# Nanobody swaps against a DUF2285 protein

The target is a DUF2285 domain-containing protein from Alphaproteobacteria.

Target sequence: MDPENSHPIADVAPSDEHVTDYDRVHFKVYLRMLDAAKEGAAWEEVSSILLGIDPLREPVRAKRAYETHLARARWLAKDGYKDLLAGPA

Starting nanobody, numbered sequentially along the chain: EVQLVESGGGVVQPGGSLRLSCAASGFTFSNYIMSWVRQAPGKGPEWVSSISISGAYKLYADSVKGRFTISRDNSKNTLYLQMNSLRPEDTALYYCAKEGEKPGDFDYSSQGTLVTVSS

All structures and outcomes here come from computed predictions, not laboratory measurements.

## Mutant 1

Problem: Binder Ser35, beside CDR1, grazes target Phe27. What does phenylalanine in place of Ser35 do?

Solution: The modelled interface deteriorates, and the starting design remains the current lead. No reliable pose emerges; the ring may be too bulky for its surroundings.

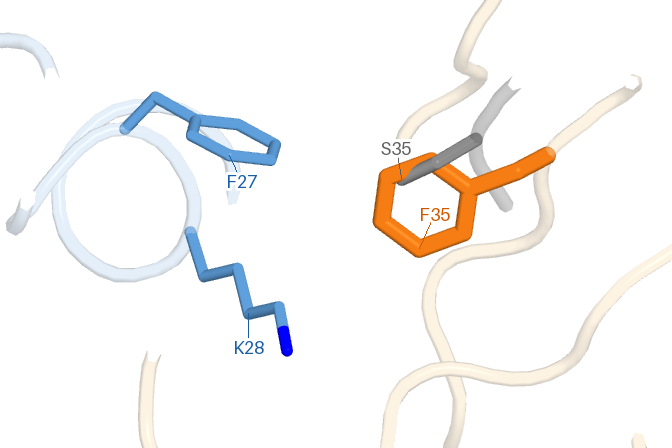
Phenylalanine (orange) in place of binder Ser35 (gray), with target Phe27 and Lys28 (blue). Only one of the repeated predictions is pictured each time, with dashes for its possible hydrogen bonds; the discussion ignores those that don't recur across predictions.

## Mutant 2

Problem: Binder Ile33, in CDR1, rests against the target's helical Lys28, Leu31 and Arg32. How does phenylalanine in place of Ile33 fare?

Solution: This is a far poorer predicted binder, with no dependable placement. A rigid ring probably fits badly where the smaller, branched isoleucine sits.

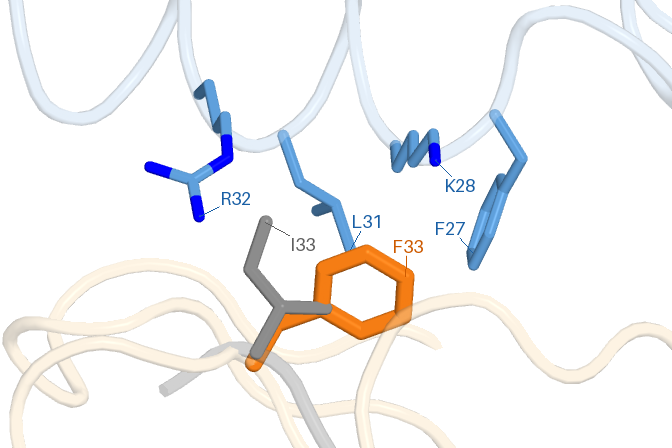
Phenylalanine in place of binder Ile33, with target Phe27, Lys28, Leu31 and Arg32.

## Mutant 3

Problem: Binder Tyr57, in CDR2, lies across target Leu34, Asp35 and Lys38. What follows from valine in place of Tyr57?

Solution: The modelled interface deteriorates, and the pose becomes uncertain. Valine is presumably too short to cover that stretch of helix.

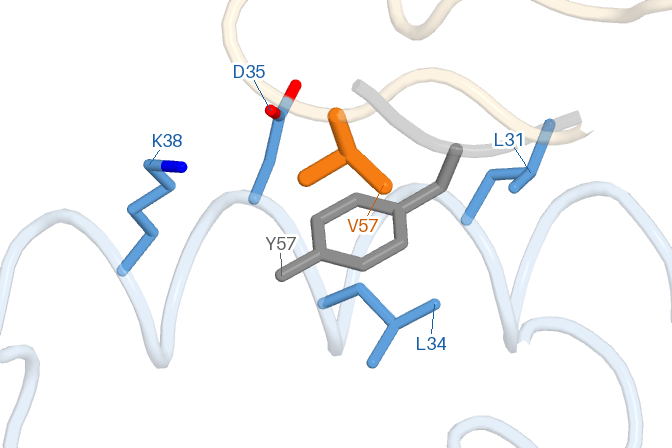
Valine in place of binder Tyr57, with target Leu31, Leu34, Asp35 and Lys38.

## Mutant 4

Problem: Binder Phe106, in CDR3, contacts target Phe27. What happens with methionine in place of Phe106?

Solution: Predicted binding is essentially unchanged, and the swap is not kept. Methionine still meets target Phe27, suggesting that another hydrophobic side chain can serve, although binder Glu99 stops resting against target Lys28.

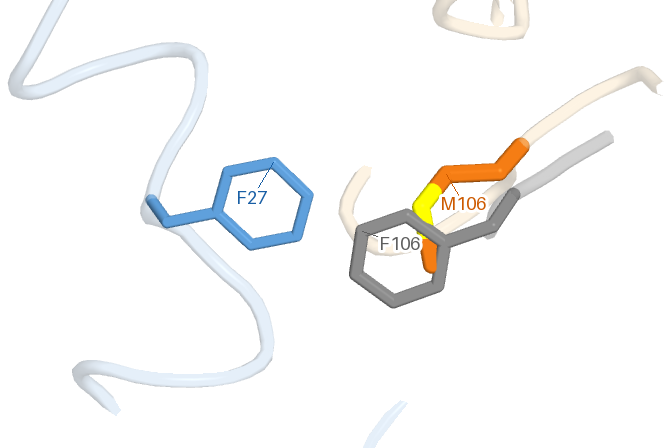
Methionine in place of binder Phe106, with target Phe27.

## Mutant 5

Problem: Binder Ser50, at the start of CDR2, sits against target Phe27. What does glycine in place of Ser50 do?

Solution: The modelled interface improves, making this the current lead. Gly50 only brushes target Phe27 and Leu31, but binder Ser35 and Trp47 now settle against Phe27. Trp47 also reaches target Arg24, while binder Ala56 eases off target Lys38. Removing the side chain probably lets the target's ring sit closer to the framework.

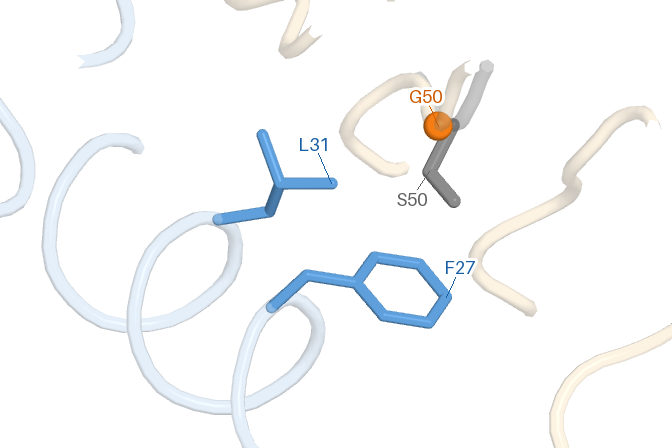
Glycine in place of binder Ser50, with target Phe27 and Leu31.

## Mutant 6

Problem: With Gly50 present, binder Ser35 rests on target Phe27. How does phenylalanine in place of Ser35 fare here?

Solution: Predicted binding holds about level, so serine stays. The new ring only skims target Phe27. CDR3 gains backbone hydrogen bonds to target Lys28 and Val25, perhaps offsetting contacts lost by binder Trp47, Leu59 and Phe106.

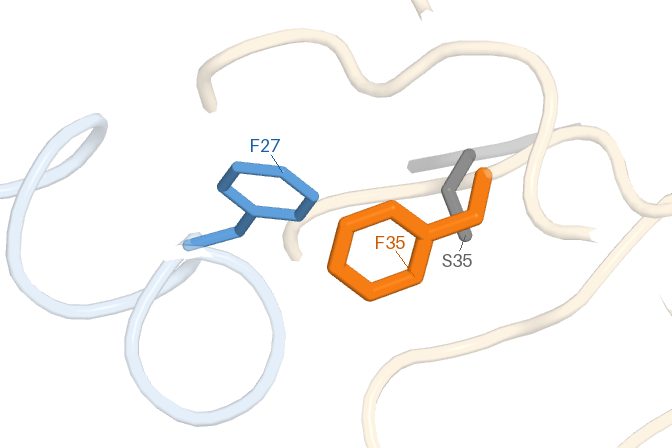
Phenylalanine in place of binder Ser35, with target Phe27.

## Mutant 7

Problem: Binder Tyr57 still covers target Leu34, Asp35 and Lys38. What comes of lysine in place of Tyr57?

Solution: The modelled interface deteriorates sharply, leaving no trustworthy pose. Lysine could in principle pair with Asp35, but its flexible chain apparently cannot replace the ring's flat surface.

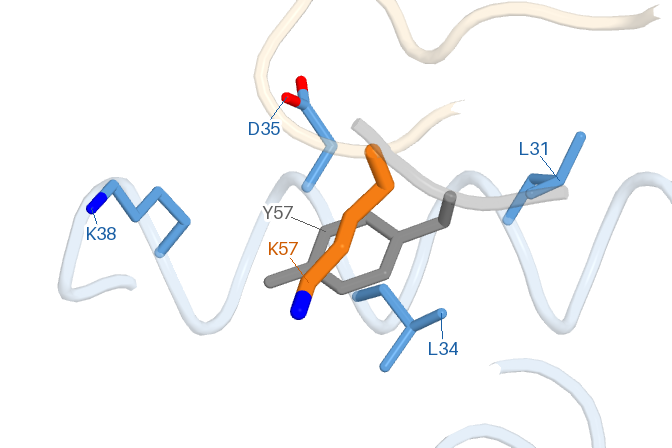
Lysine in place of binder Tyr57, with target Leu31, Leu34, Asp35 and Lys38.

## Mutant 8

Problem: The target patch under binder Tyr57 includes positively charged Lys38. What about glutamate in place of Tyr57?

Solution: The mutant is a much poorer predicted binder and cannot be placed reliably. Lost ring packing is a likely cause, possibly compounded by repulsion from target Asp35.

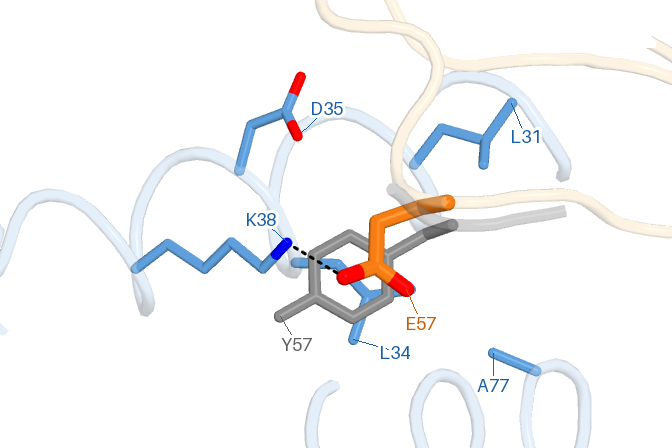
Glutamate in place of binder Tyr57, with target Leu34, Asp35 and Lys38.

## Mutant 9

Problem: Binder Tyr57 touches both hydrophobic Leu34 and acidic Asp35 on the target. How does arginine in place of Tyr57 do?

Solution: A far poorer predicted binder results, without a settled pose. Arginine's flat but charged tip seems no substitute for tyrosine's ring.

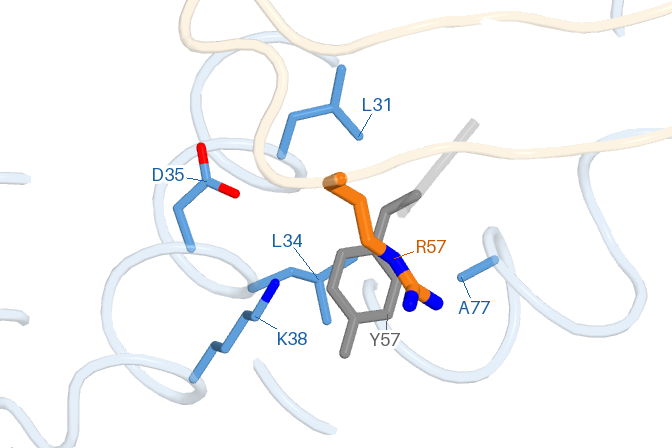
Arginine in place of binder Tyr57, with target Leu34, Asp35 and Lys38.

## Mutant 10

Problem: Binder Gly100, in CDR3, makes only glancing contact with target Lys28 in the current lead. What does proline in place of Gly100 do?

Solution: This is a better predicted binder and becomes the current lead. Pro100 leans on target Phe27 and hydrogen-bonds through its backbone to Lys28. Binder Glu99 gains a salt bridge to that lysine, and binder Asp62 and Pro103 reach target His18 and His7 respectively, while binder Phe106 leaves Phe27. Proline plausibly steadies the loop while adding nonpolar surface.

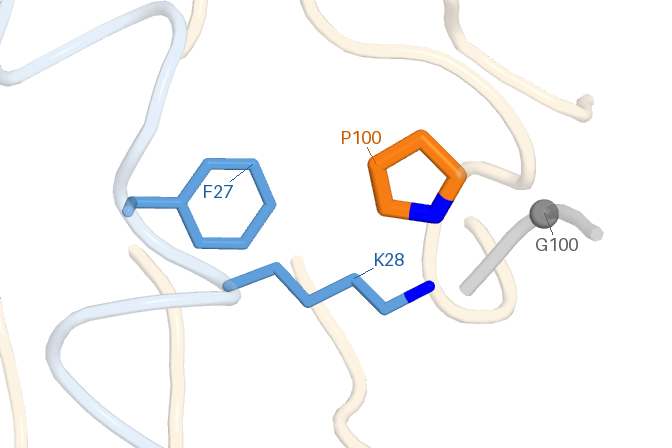
Proline in place of binder Gly100, with target Phe27 and Lys28.

## Mutant 11

Problem: Binder Ser35 and Pro100 now both contact target Phe27. What is the effect of phenylalanine in place of Ser35?

Solution: The modelled interface deteriorates greatly. The new ring scarcely meets Phe27, and Pro100 loses it; binder Trp47 and Leu59 lose target Arg24 and Tyr30 respectively. A stiffer CDR3 may be less able to accommodate the bulk.

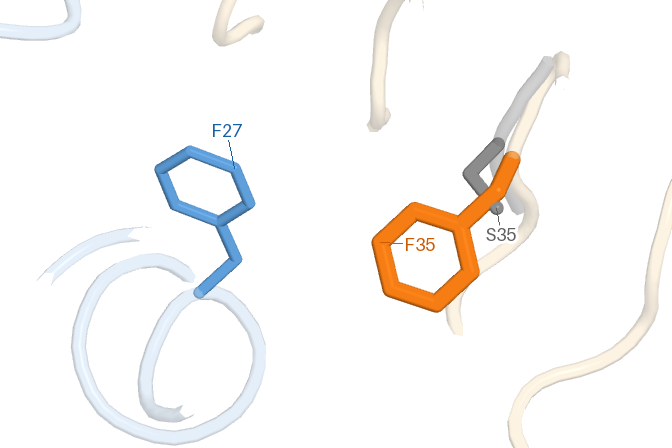
Phenylalanine in place of binder Ser35, with target Phe27.

## Mutant 12

Problem: Binder Pro103, in CDR3, nestles against target His7 and His26. What happens with tyrosine in place of Pro103?

Solution: The mutant is a poorer predicted binder. Tyrosine contacts target Val25 instead of the histidines, suggesting that compact proline positions this loop better.

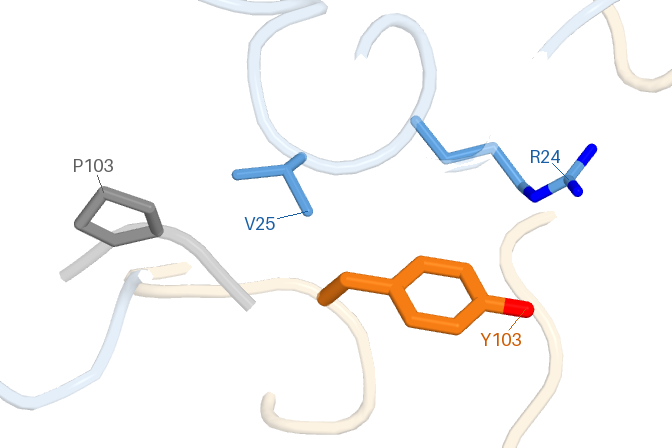
Tyrosine in place of binder Pro103, with target Arg24 and Val25 and the old binder overlaid on the new pose.

## Mutant 13

Problem: In the current lead, binder Tyr57 spans target Leu34, Asp35 and Lys38. How does valine in place of Tyr57 fare alongside Gly50 and Pro100?

Solution: The modelled interface deteriorates severely, with no clear pose. Gains elsewhere apparently do not make the ring dispensable.

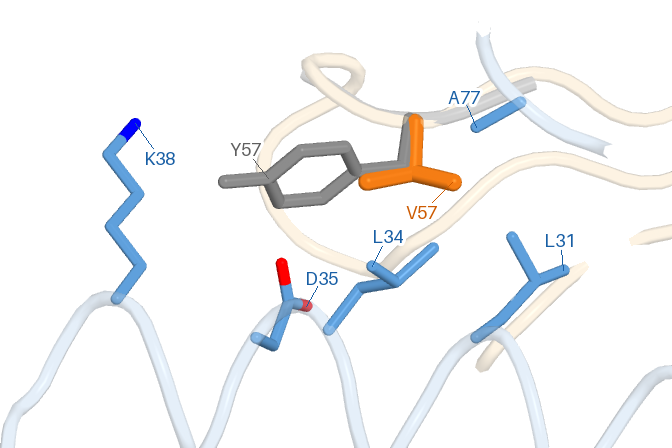
Valine in place of binder Tyr57, overlaid on the earlier design's pose, with target Leu34, Asp35 and Lys38.

## Mutant 14

Problem: Binder Ser54, in CDR2, hydrogen-bonds to target Asp35. What does leucine in place of Ser54 do?

Solution: The swap gives a poorer predicted binder. Leucine finds no lasting contact, and binder Ile53 loses its backbone hydrogen bond to Asp35. Binder Glu99 loses its salt bridge to target Lys28, while binder Pro103 trades target His7 for Val25. Serine's hydroxyl probably helps hold CDR2 around the carboxylate.

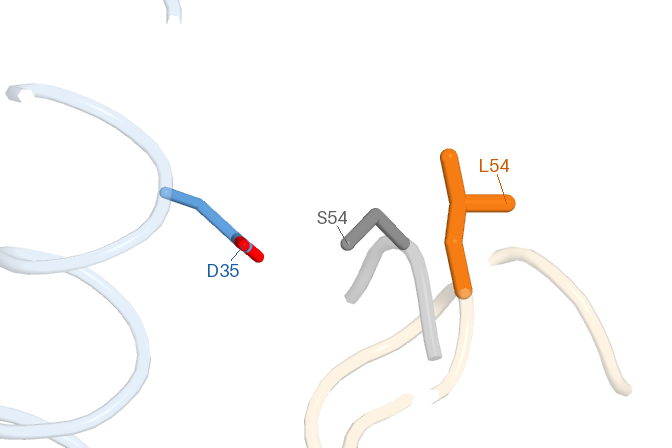
Leucine in place of binder Ser54, with target Asp35.

## Mutant 15

Problem: Binder Tyr57 presents an aromatic face to target Leu34, Asp35 and Lys38. What follows from tryptophan in place of Tyr57?

Solution: This is a much poorer predicted binder, lacking a reliable pose. Aromatic character alone seems insufficient; tyrosine's size, shape or hydroxyl may matter too.

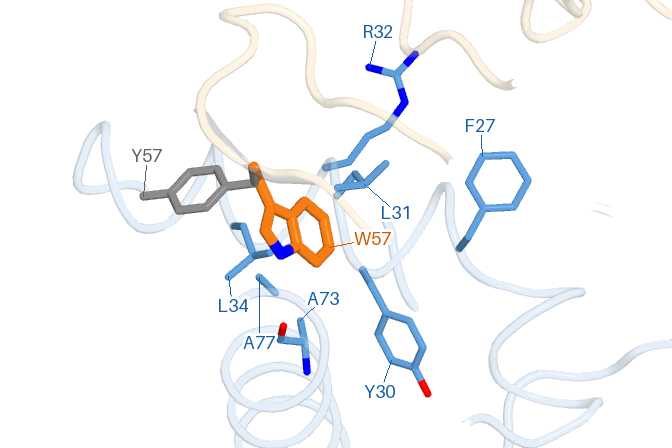
Tryptophan in place of binder Tyr57, overlaid on the earlier design's pose, with target residues including Tyr30, Leu31 and Leu34.

## Mutant 16

Problem: Binder Ala56, in CDR2, lightly brushes target Lys38. What happens with isoleucine in place of Ala56?

Solution: The modelled interface improves, and the swap joins the current lead. Isoleucine lies against Lys38, with other contacts unchanged. Its longer hydrophobic side chain likely covers the lysine's carbon stem better.

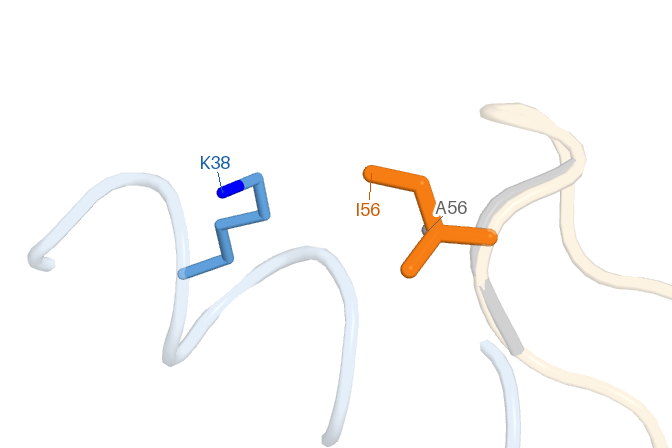
Isoleucine in place of binder Ala56, with target Lys38.

## Mutant 17

Problem: With Ile56 added, binder Ser35 still contacts target Phe27. How does phenylalanine in place of Ser35 do?

Solution: The modelled interface deteriorates steeply. The ring does meet Phe27, but binder Ile33 loses that contact and binder Pro103 loses target His7. The bulk may disturb its neighbours' fit.

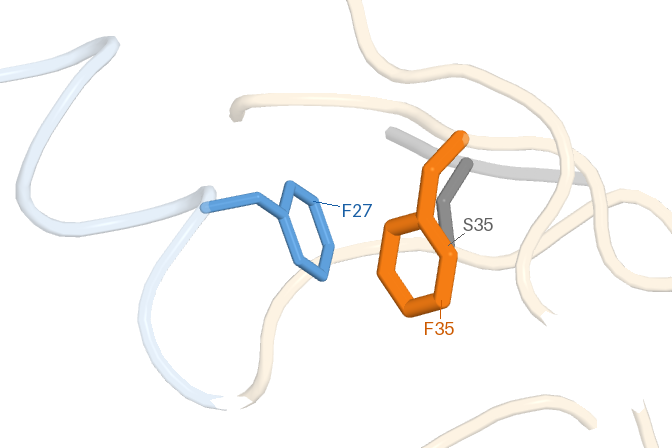
Phenylalanine in place of binder Ser35, with target Phe27.

## Mutant 18

Problem: Binder Leu59, just past the CDR2 loop, touches target Phe27, Tyr30, Leu31, Leu76 and Ala77. What does glycine in place of Leu59 do?

Solution: The result is a far poorer predicted binder with no dependable pose. Removing leucine probably leaves a hydrophobic patch between target helices unfilled.

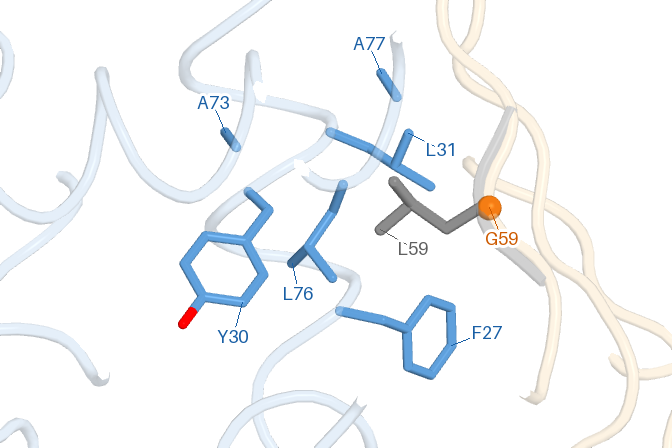
Glycine in place of binder Leu59, overlaid on the earlier design's pose, with target Phe27, Tyr30, Leu31, Leu76 and Ala77.

## What this target wants

The best design carries glycine in place of Ser50, isoleucine in place of Ala56 and proline in place of Gly100. It is a far better predicted binder than the start, with a confidently modelled interface.

Final sequence: EVQLVESGGGVVQPGGSLRLSCAASGFTFSNYIMSWVRQAPGKGPEWVSGISISGIYKLYADSVKGRFTISRDNSKNTLYLQMNSLRPEDTALYYCAKEPEKPGDFDYSSQGTLVTVSS

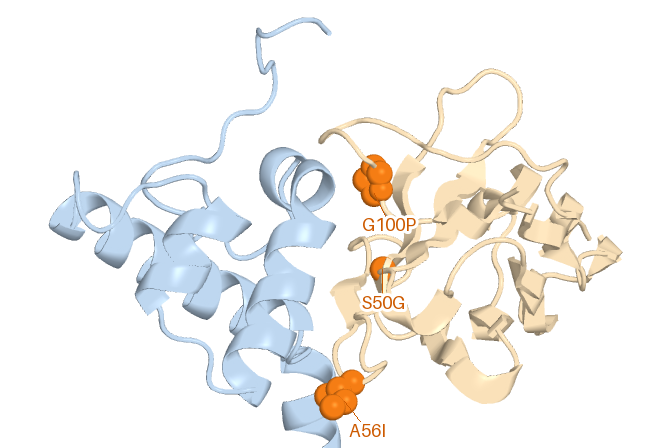
The final complex, with the target pale blue, the binder pale orange and side chains differing from the start as orange spheres.

The predictions favor close, largely hydrophobic packing around target Phe27 and Leu31, supplied by binder Ile33, Trp47, Leu59 and Pro100, with small residues at binder positions 35 and 50 apparently leaving room. Further along the helix, they favor binder Tyr57 over every replacement tried, and hydrophobic Ile56 against target Lys38.

The favored polar contacts are hydrogen bonds from binder Ser52, Ser54 and the Ile53 backbone to target Asp35, and salt bridges from binder Glu99 to target Lys28 and Arg32. At the edges, binder Asp62 meets target His18 and Val19, and binder Pro103 meets target His7 and His26.

On the binder, the predictions argue against aromatic bulk at positions 33, 35 and 103, trading the Ser54 hydroxyl for a hydrophobic group, replacing Tyr57, or stripping Leu59 of its side chain.